# Trial by trial: a minibinder for a dipteran CYTH domain-containing protein

The target is a CYTH domain-containing protein from Diptera.

Target sequence: MSQPDSRNVEVKARLGSDENFNRCVEIAKKICSSEGEIIKQHDVFFNATKGRLKLRFLENTPSQLVQYSRPDTEGAKLSCFKILEVTEPELLKTILDESIGTKGVVKKTRMLFWYNQTRIHLDKVEDLGNFFELEVCLRPEQQVEEGTKIANELVEIFKINQEDLIAEEARRGLIKSRESDAQGLTGFKDPHR

Starting minibinder sequence: MTKKQLRILMLAFGIDPSKDFAELSSDDVKKVVALLKSFGETEEEIRKLFSGEEYEKYVEAFR

All structures and binding effects here are model predictions, and experiments might show something different.

## Trial 1: I8V and L11K

With I8V and L11K in place, the binder is predicted to underperform the starting design, which remains the current lead.

Both positions lie on the binder's first helix. I8 rests against the target's D127 and L128, while L11 sits on a largely nonpolar patch formed by the target's F45, G104, V105 and V106. The variant has no reliable bound structure to inspect. Putting a charged lysine on that patch is probably costly, though the smaller valine may also contribute.

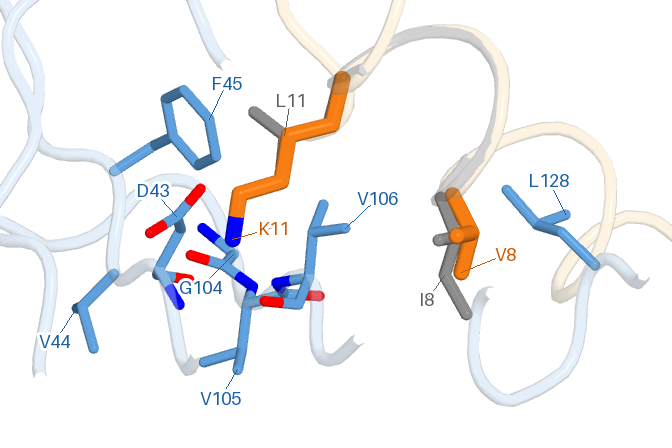
L11K and I8V, overlaid on the earlier pose near target F45, V106 and L128, with old side chains in gray, new ones in orange and target residues in blue. In every panel, a dashed line is a polar contact in that particular model; the discussion ignores those that don't recur across predictions.

## Trial 2: L11N, P17N, K31R and L35F

The predicted effect of L11N, P17N, K31R and L35F is to reduce binding relative to the current lead, so none is kept.

Besides replacing L11 with a small polar residue, this trial removes the loop proline that leans on target K103. On the binder's second helix, K31 has no lasting contact and L35 only grazes target I166 and A167. The variant cannot be placed on the target with confidence. Losing the leucine at 11 is a plausible cause, but any of the changes could matter.

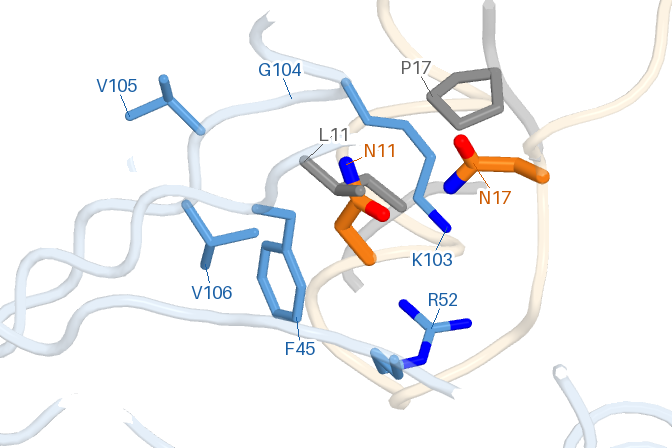
L11N and P17N, shown with target F45, K103 and V106.

## Trial 3: A12M

Judged against the current lead, A12M confers improved predicted binding, and the variant takes over as lead.

The binder's A12, on the first helix, only brushes target K12, R52 and V106. Methionine reaches target V106, V125 and F131, and its backbone forms a hydrogen bond with target R52. The binder settles into a different position, giving up the hydrogen bond from its S38 to the backbone of target A167. The likely lesson is that a long, flexible, nonpolar side chain fills space that alanine leaves empty.

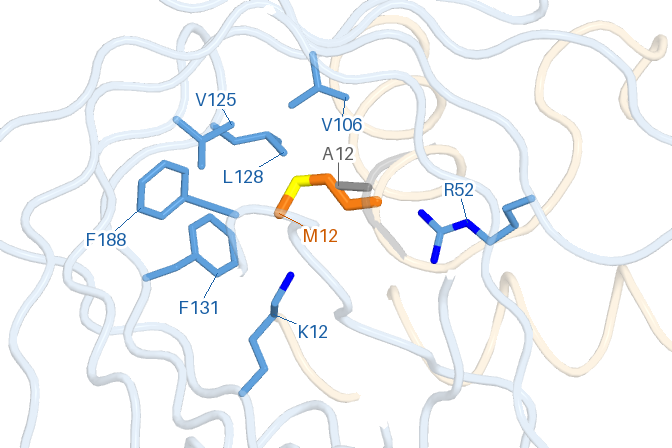
A12M among target R52, V106, V125 and F131.

## Trial 4: K4R, L11Q, F13W and L35V

For the variant with K4R, L11Q, F13W and L35V, predicted affinity declines sharply. The current lead stays.

In the lead, binder F13 lies against target K12 and I166, while K4 and L35 make only glancing contact with target D127 and I166, respectively. No dependable complex emerges for the variant. Glutamine brings a polar amide to the nonpolar site of L11, and tryptophan may be too bulky for position 13, but their effects cannot be separated from the rest.

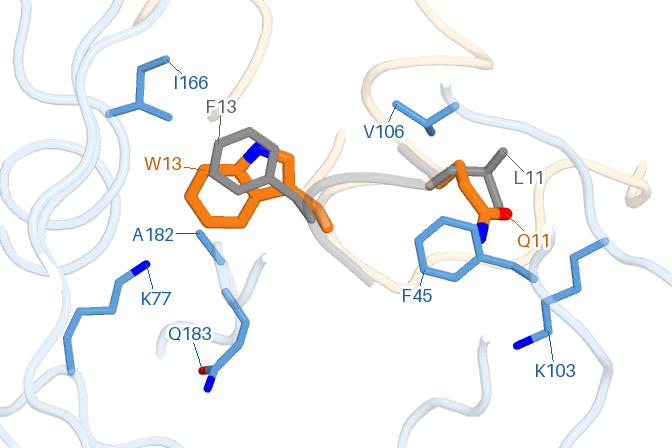
L11Q and F13W, overlaid on the earlier pose near target F45, V106 and I166.

## Trial 5: L11Q and K30Y

Against the current lead, the variant with L11Q and K30Y loses heavily on predicted affinity and is set aside.

Binder Q11 keeps the leucine's contacts with target F45 and V106 and its backbone hydrogen bond to target R52, but lets go of G104 and V105. On the second helix, Y30 just reaches target R171, where the lysine had no regular partner. Poorer coverage of the nonpolar patch seems the likelier explanation, although the tyrosine cannot be ruled out.

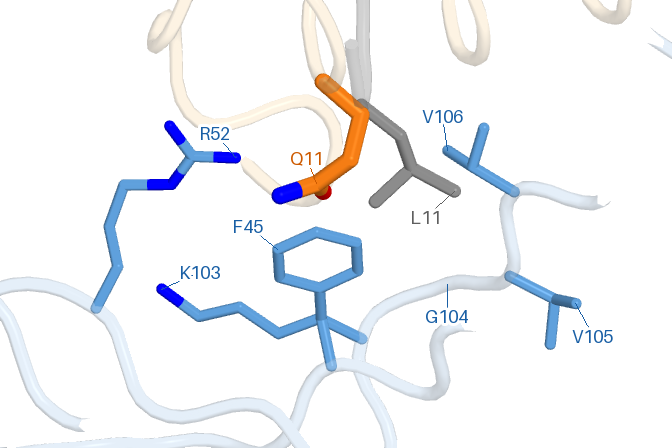
L11Q beside target F45, G104, V105 and V106.

## Trial 6: K31R and A34L

With K31R and A34L in place, the binder appears to match the current lead in predicted binding. Neither change is carried forward.

Both sit on the second helix. Unlike the lysine, binder R31 reaches the target and rests on A170, but it also brings its positive charge close to target R70. The added contact and the repulsion may offset each other. Position 34 stays clear of the target as either alanine or leucine.

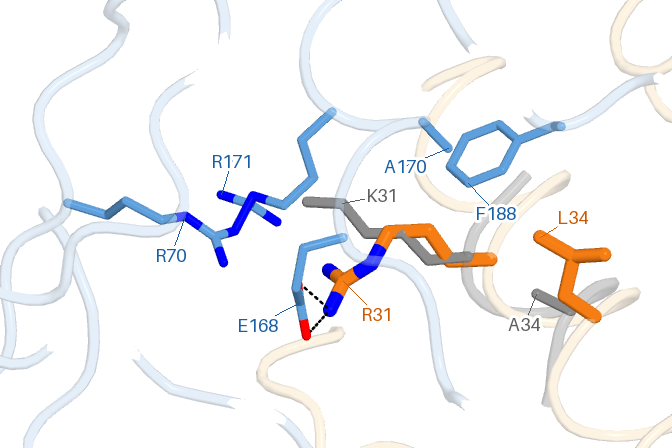
K31R and A34L near target R70 and A170, with the old binder overlaid on the new pose.

## Trial 7: K4R, L11V, D16R and A34L

Together, K4R, L11V, D16R and A34L are expected to reduce binding, leaving the current lead in place.

Binder R4 forms a salt bridge with target D127. In the loop, R16 hydrogen-bonds to target N47, replacing the aspartate's faint contact with target K103, and L34 skims target A170. Meanwhile, V11 still meets target F45, G104 and V106 but loses V105 and the backbone bond to R52. Valine is shorter than leucine and less suited to a helix, which may outweigh the new polar contacts.

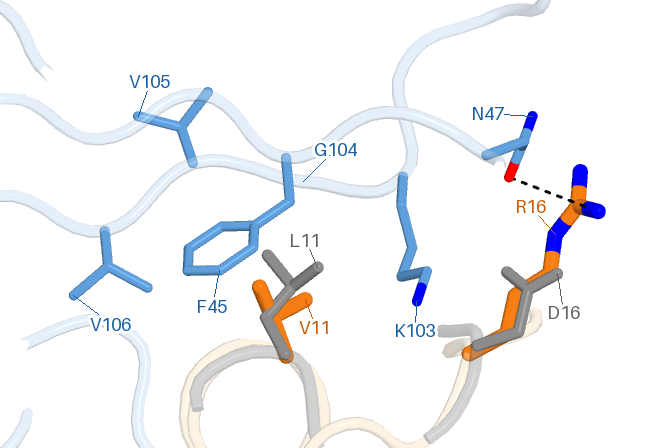
L11V and D16R with target F45, N47, K103 and V106.

## Trial 8: L11K and M12F

Judged against the current lead, L11K with M12F confers greatly diminished binding in the model, and both are dropped.

These neighbors on the first helix together cover the target's F45, V106, V125 and F131. The variant yields no trustworthy bound arrangement. Lysine is again a poor chemical match for the patch at 11, and a rigid phenyl ring may not fit where methionine can bend, though M12F is not tested alone.

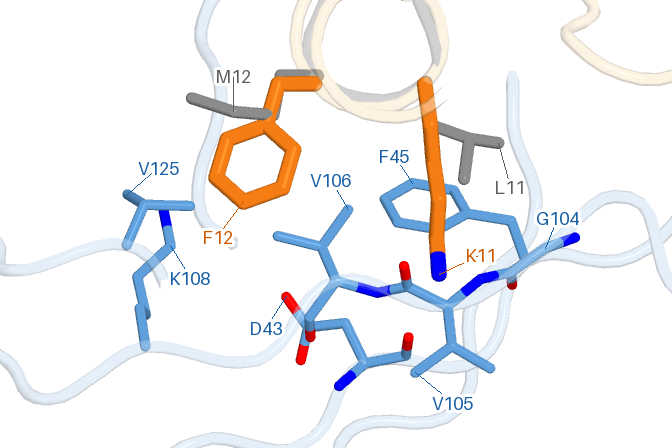
M12F and L11K, overlaid on the earlier pose near target F45, V106 and V125.

## Trial 9: S18T and S38V

For the variant with S18T and S38V, predicted affinity improves, making it the current lead.

In the binder's loop, T18 rests against target K103, which the serine did not reliably reach. On the second helix, V38 trades the backbone hydrogen bond that S38 made to target R14 for close contact with target R14, D164 and I166. The binder repositions, and its F39 leaves target I166. Both changes add nonpolar surface that can lie against the target, including the carbon stems of its charged residues, so either could account for the gain.

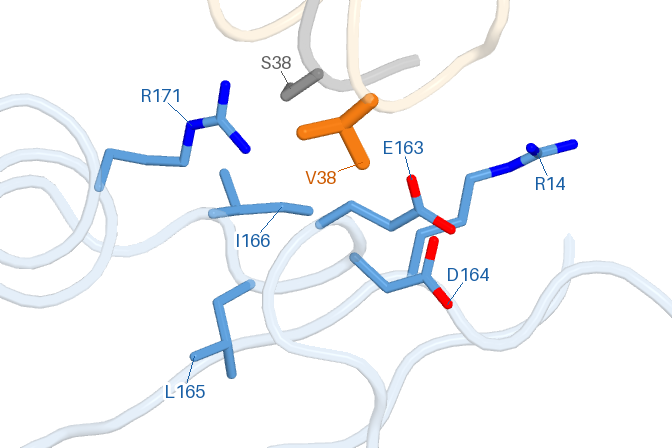
S38V next to target R14, D164 and I166.

## Trial 10: D20S, F21V, S26D and K31F

Against the current lead, the variant with D20S, F21V, S26D and K31F wins on predicted affinity. All four changes are carried forward.

Binder positions 20 and 21 in the loop and 26 on the second helix have no consistent target contact before or after. F31, however, lays its ring against target I166, E168 and R171. It is the most visible candidate for the gain, offering a broad nonpolar face without the positive charge that arginine brought here.

The binder also moves. Its K4 gains a salt bridge with target D127, I8 meets target V106, and D16 meets target K103. In exchange, M12 loses its backbone bond to target R52 and P17 leaves K103. The other changes could contribute through this rearrangement.

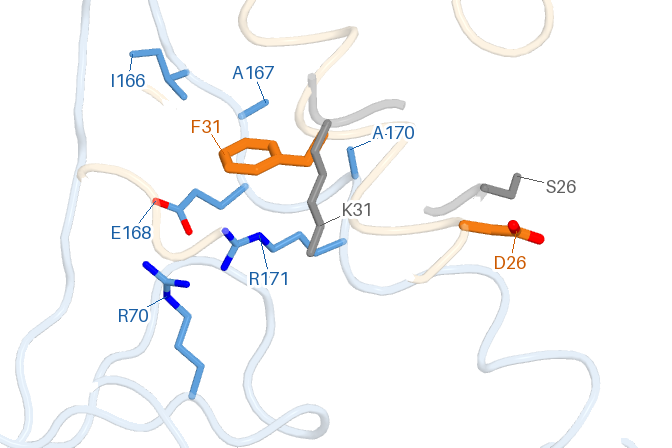
K31F and S26D, shown with target I166, E168 and R171.

## Trial 11: D27T

With D27T in place, the binder is predicted to bind about as well as the current lead, which is retained.

On the second helix, D27 only grazes target R171, whereas threonine sits against both R171 and R172. The closer fit may merely make up for removing a negative charge near these arginines. Added contact does not always mean better predicted binding.

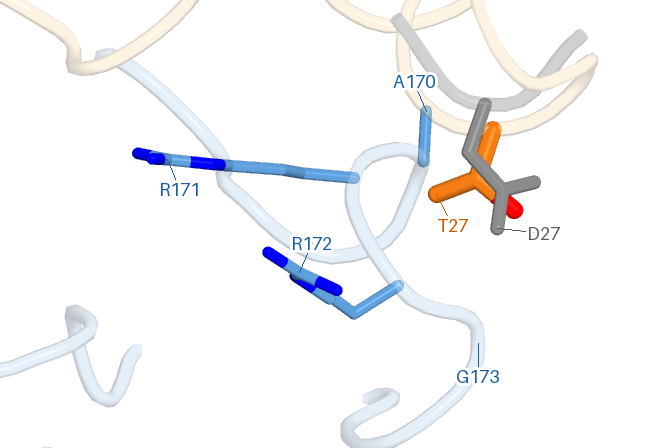
D27T beside target R171 and R172.

## Trial 12: I15N

The modelled effect of I15N is a large reduction in binding relative to the current lead, and the change is discarded.

Binder I15, in the loop, makes only marginal contact with target R171, and asparagine makes none that lasts. The binder changes position, with its F13 gaining target F131 and its V38 losing target I166. These contacts do little to explain so large a drop. Isoleucine may support the binder's own fold, holding the loop and helices in place.

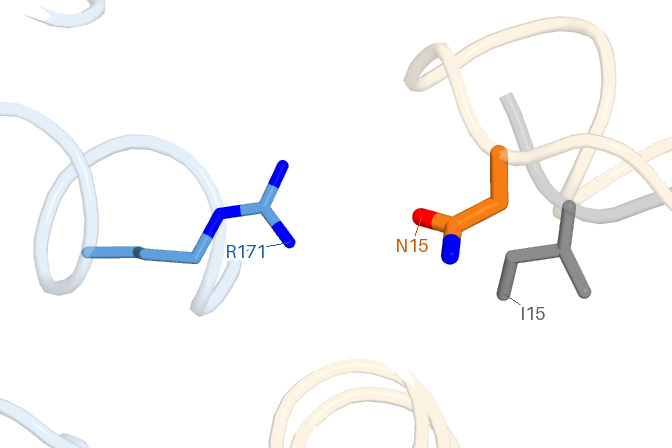
I15N near target R171.

## Trial 13: E45S and E60K

Judged against the current lead, E45S with E60K confers improved predicted binding, and this variant becomes the lead.

The positions lie on the binder's third and fourth helices, and neither engages the target before or after. Elsewhere, binder F13 picks up contact with target F131. The changes make the binder's net charge more positive and could subtly affect its fold, but the contacts offer no clear explanation.

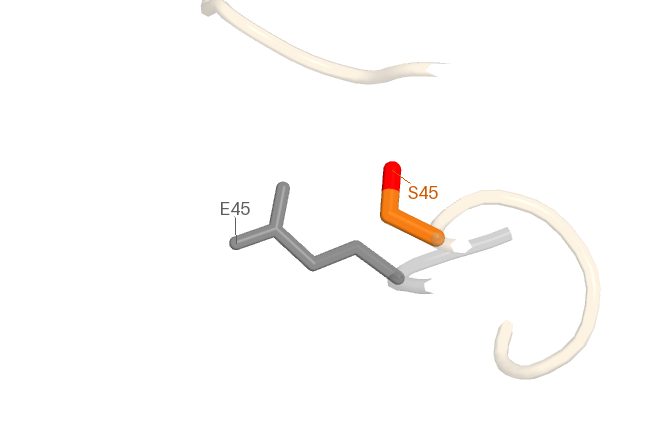
E45S, with no target residue close enough to be drawn.

## Trial 14: R7K and D16G

For the variant with R7K and D16G, predicted affinity declines, so the current lead stands.

On the first helix, K7 gains a hydrogen bond to the backbone of target K103, where arginine had no stable contact. In the loop, D16 had both rested on K103 and formed a salt bridge with it, and glycine is left with only a trace of contact. Binder L11 and T18 also lose K103, and F13 loses target F131, although M12 gains target L128. Removing the charge pair and loosening the loop probably costs more than the new bond returns.

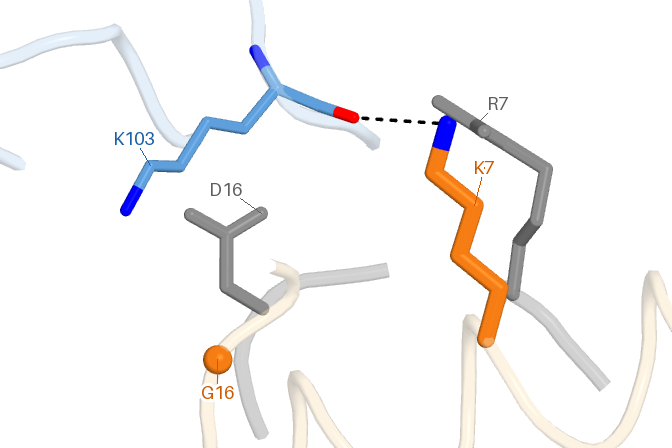
D16G and R7K around target K103.

## Trial 15: M12A and F39Y

Against the current lead, the variant with M12A and F39Y loses on predicted affinity. Neither change is kept.

Back as alanine, binder position 12 holds target V106 but no longer reaches V125 or F131, consistent with trial 3. On the second helix, Y39 keeps target R14 and F131 and swaps nonpolar contact with L128 for a hydrogen bond to its backbone. Along the first helix, K4 loses its salt bridge to target D127, Q5 loses target L128 and L9 loses target F131, while I8 gains D127. The missing methionine is the likely culprit, leaving the tyrosine's own effect unknown.

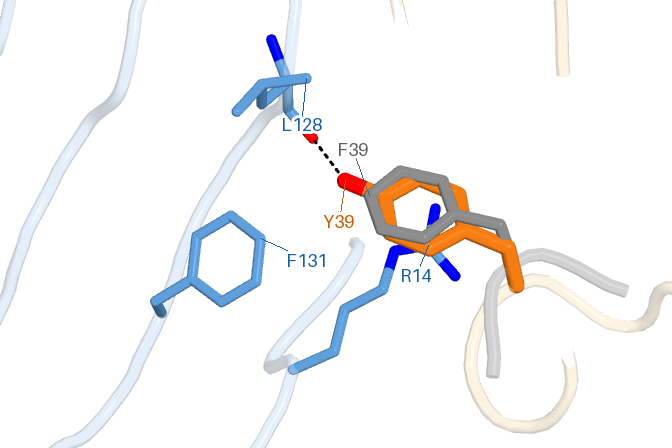
F39Y with target R14, L128 and F131.

## Trial 16: L9I and T18P

With L9I and T18P in place, the binder is expected to underperform the current lead, and both are left behind.

On the first helix, I9 touches target L128 and F131 just as leucine does, but in the loop P18 loses the threonine's contact with target K103. Binder L11 also loses target V106 and F13 loses target F131, while M12 gains target L128 and D16 forms a salt bridge with target R52. Proline may reshape the loop, or isoleucine's branching may disturb the helix.

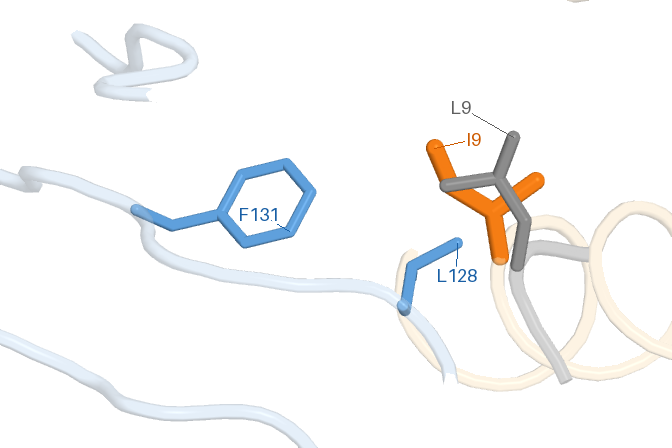
L9I against target L128 and F131.

## Trial 17: L11Y

The predicted effect of L11Y is to reduce binding, so the current lead is unchanged.

Here position 11 changes alone. Tyrosine keeps target F45, K103 and G104 but loses V106 and the backbone hydrogen bond to R52. Binder F13 also parts from target F131, and D16 loses its close fit against K103. Together with the valine and polar variants, this suggests that the site selects for leucine's size and shape as well as its nonpolar character.

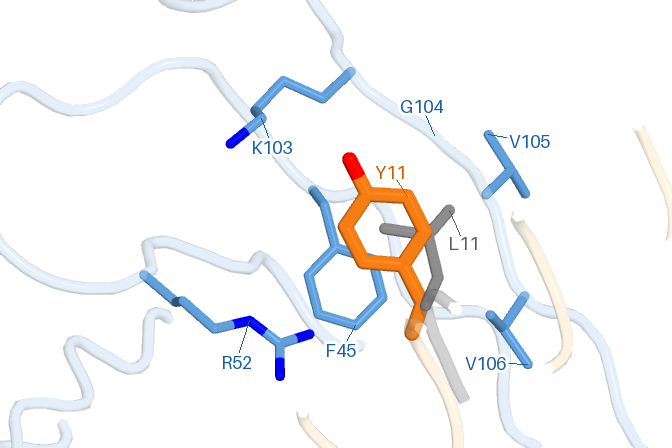
L11Y with target F45, R52, K103 and V106.

## Trial 18: I8A, L9Q, L11M and L35K

Judged against the current lead, the combination of I8A, L9Q, L11M and L35K confers much weaker predicted binding and is not adopted.

In the lead, binder I8 covers target V106 and L128, L9 covers L128 and F131, L11 occupies the F45 patch, and L35 rests on I166. The model finds no convincing placement for the variant. Shrinking I8 and making positions 9 and 35 polar probably strips away too much nonpolar surface, so little can be concluded about methionine at 11.

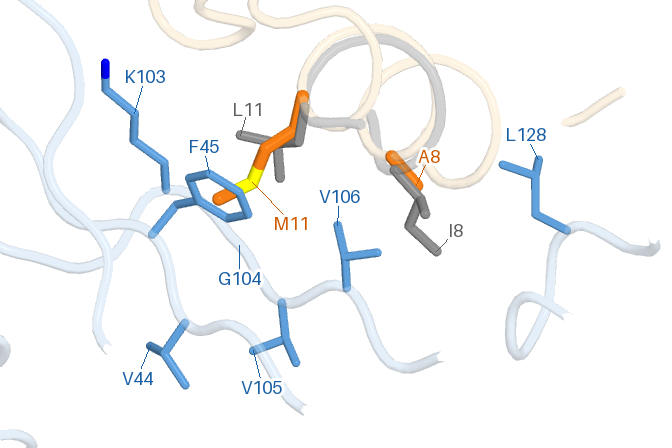
L11M and I8A, overlaid on the earlier pose near target F45, V106 and L128.

## The final design

The best design overall comes from trial 13 and carries A12M, S18T, D20S, F21V, S26D, K31F, S38V, E45S and E60K. It is predicted to bind far better than the starting design, with a confidently modelled interface.

Final sequence: MTKKQLRILMLMFGIDPTKSVAELSDDDVKFVVALLKVFGETEESIRKLFSGEEYEKYVKAFR

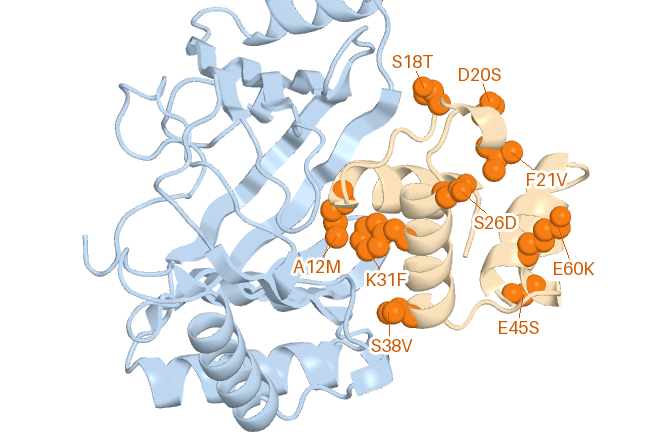
The whole final complex, with the target in pale blue, the binder in pale orange and side chains that differ from the start as orange spheres.

## What this target wants from a binder

The predictions favor a nonpolar face on the binder's first helix. Leucine at 11 covers target F45, G104 and V106, and methionine at 12 reaches V106, V125 and F131. Beside them, binder I8 and L9 cover target L128, and F13 meets target K12, F131 and I166. The evidence is most direct at 11 and 12, where single changes are tested.

On the second helix, the favored design places nonpolar F31, L35 and V38 around target I166, with F39 against target R14, L128 and F131. At the edges, binder K4 pairs with target D127, Q5 hydrogen-bonds to that residue's backbone, and the loop's acidic D16 and small T18 hold target K103. Support for these positions comes from their contacts and from combined changes, so their individual value is less certain.

The predictions argue against replacing L11, since every variant that does so fares worse, and against shrinking M12 or making I15 polar, however little I15 touches the target. They also give no reason to trade a well-fitted nonpolar side chain for a new hydrogen bond or salt bridge.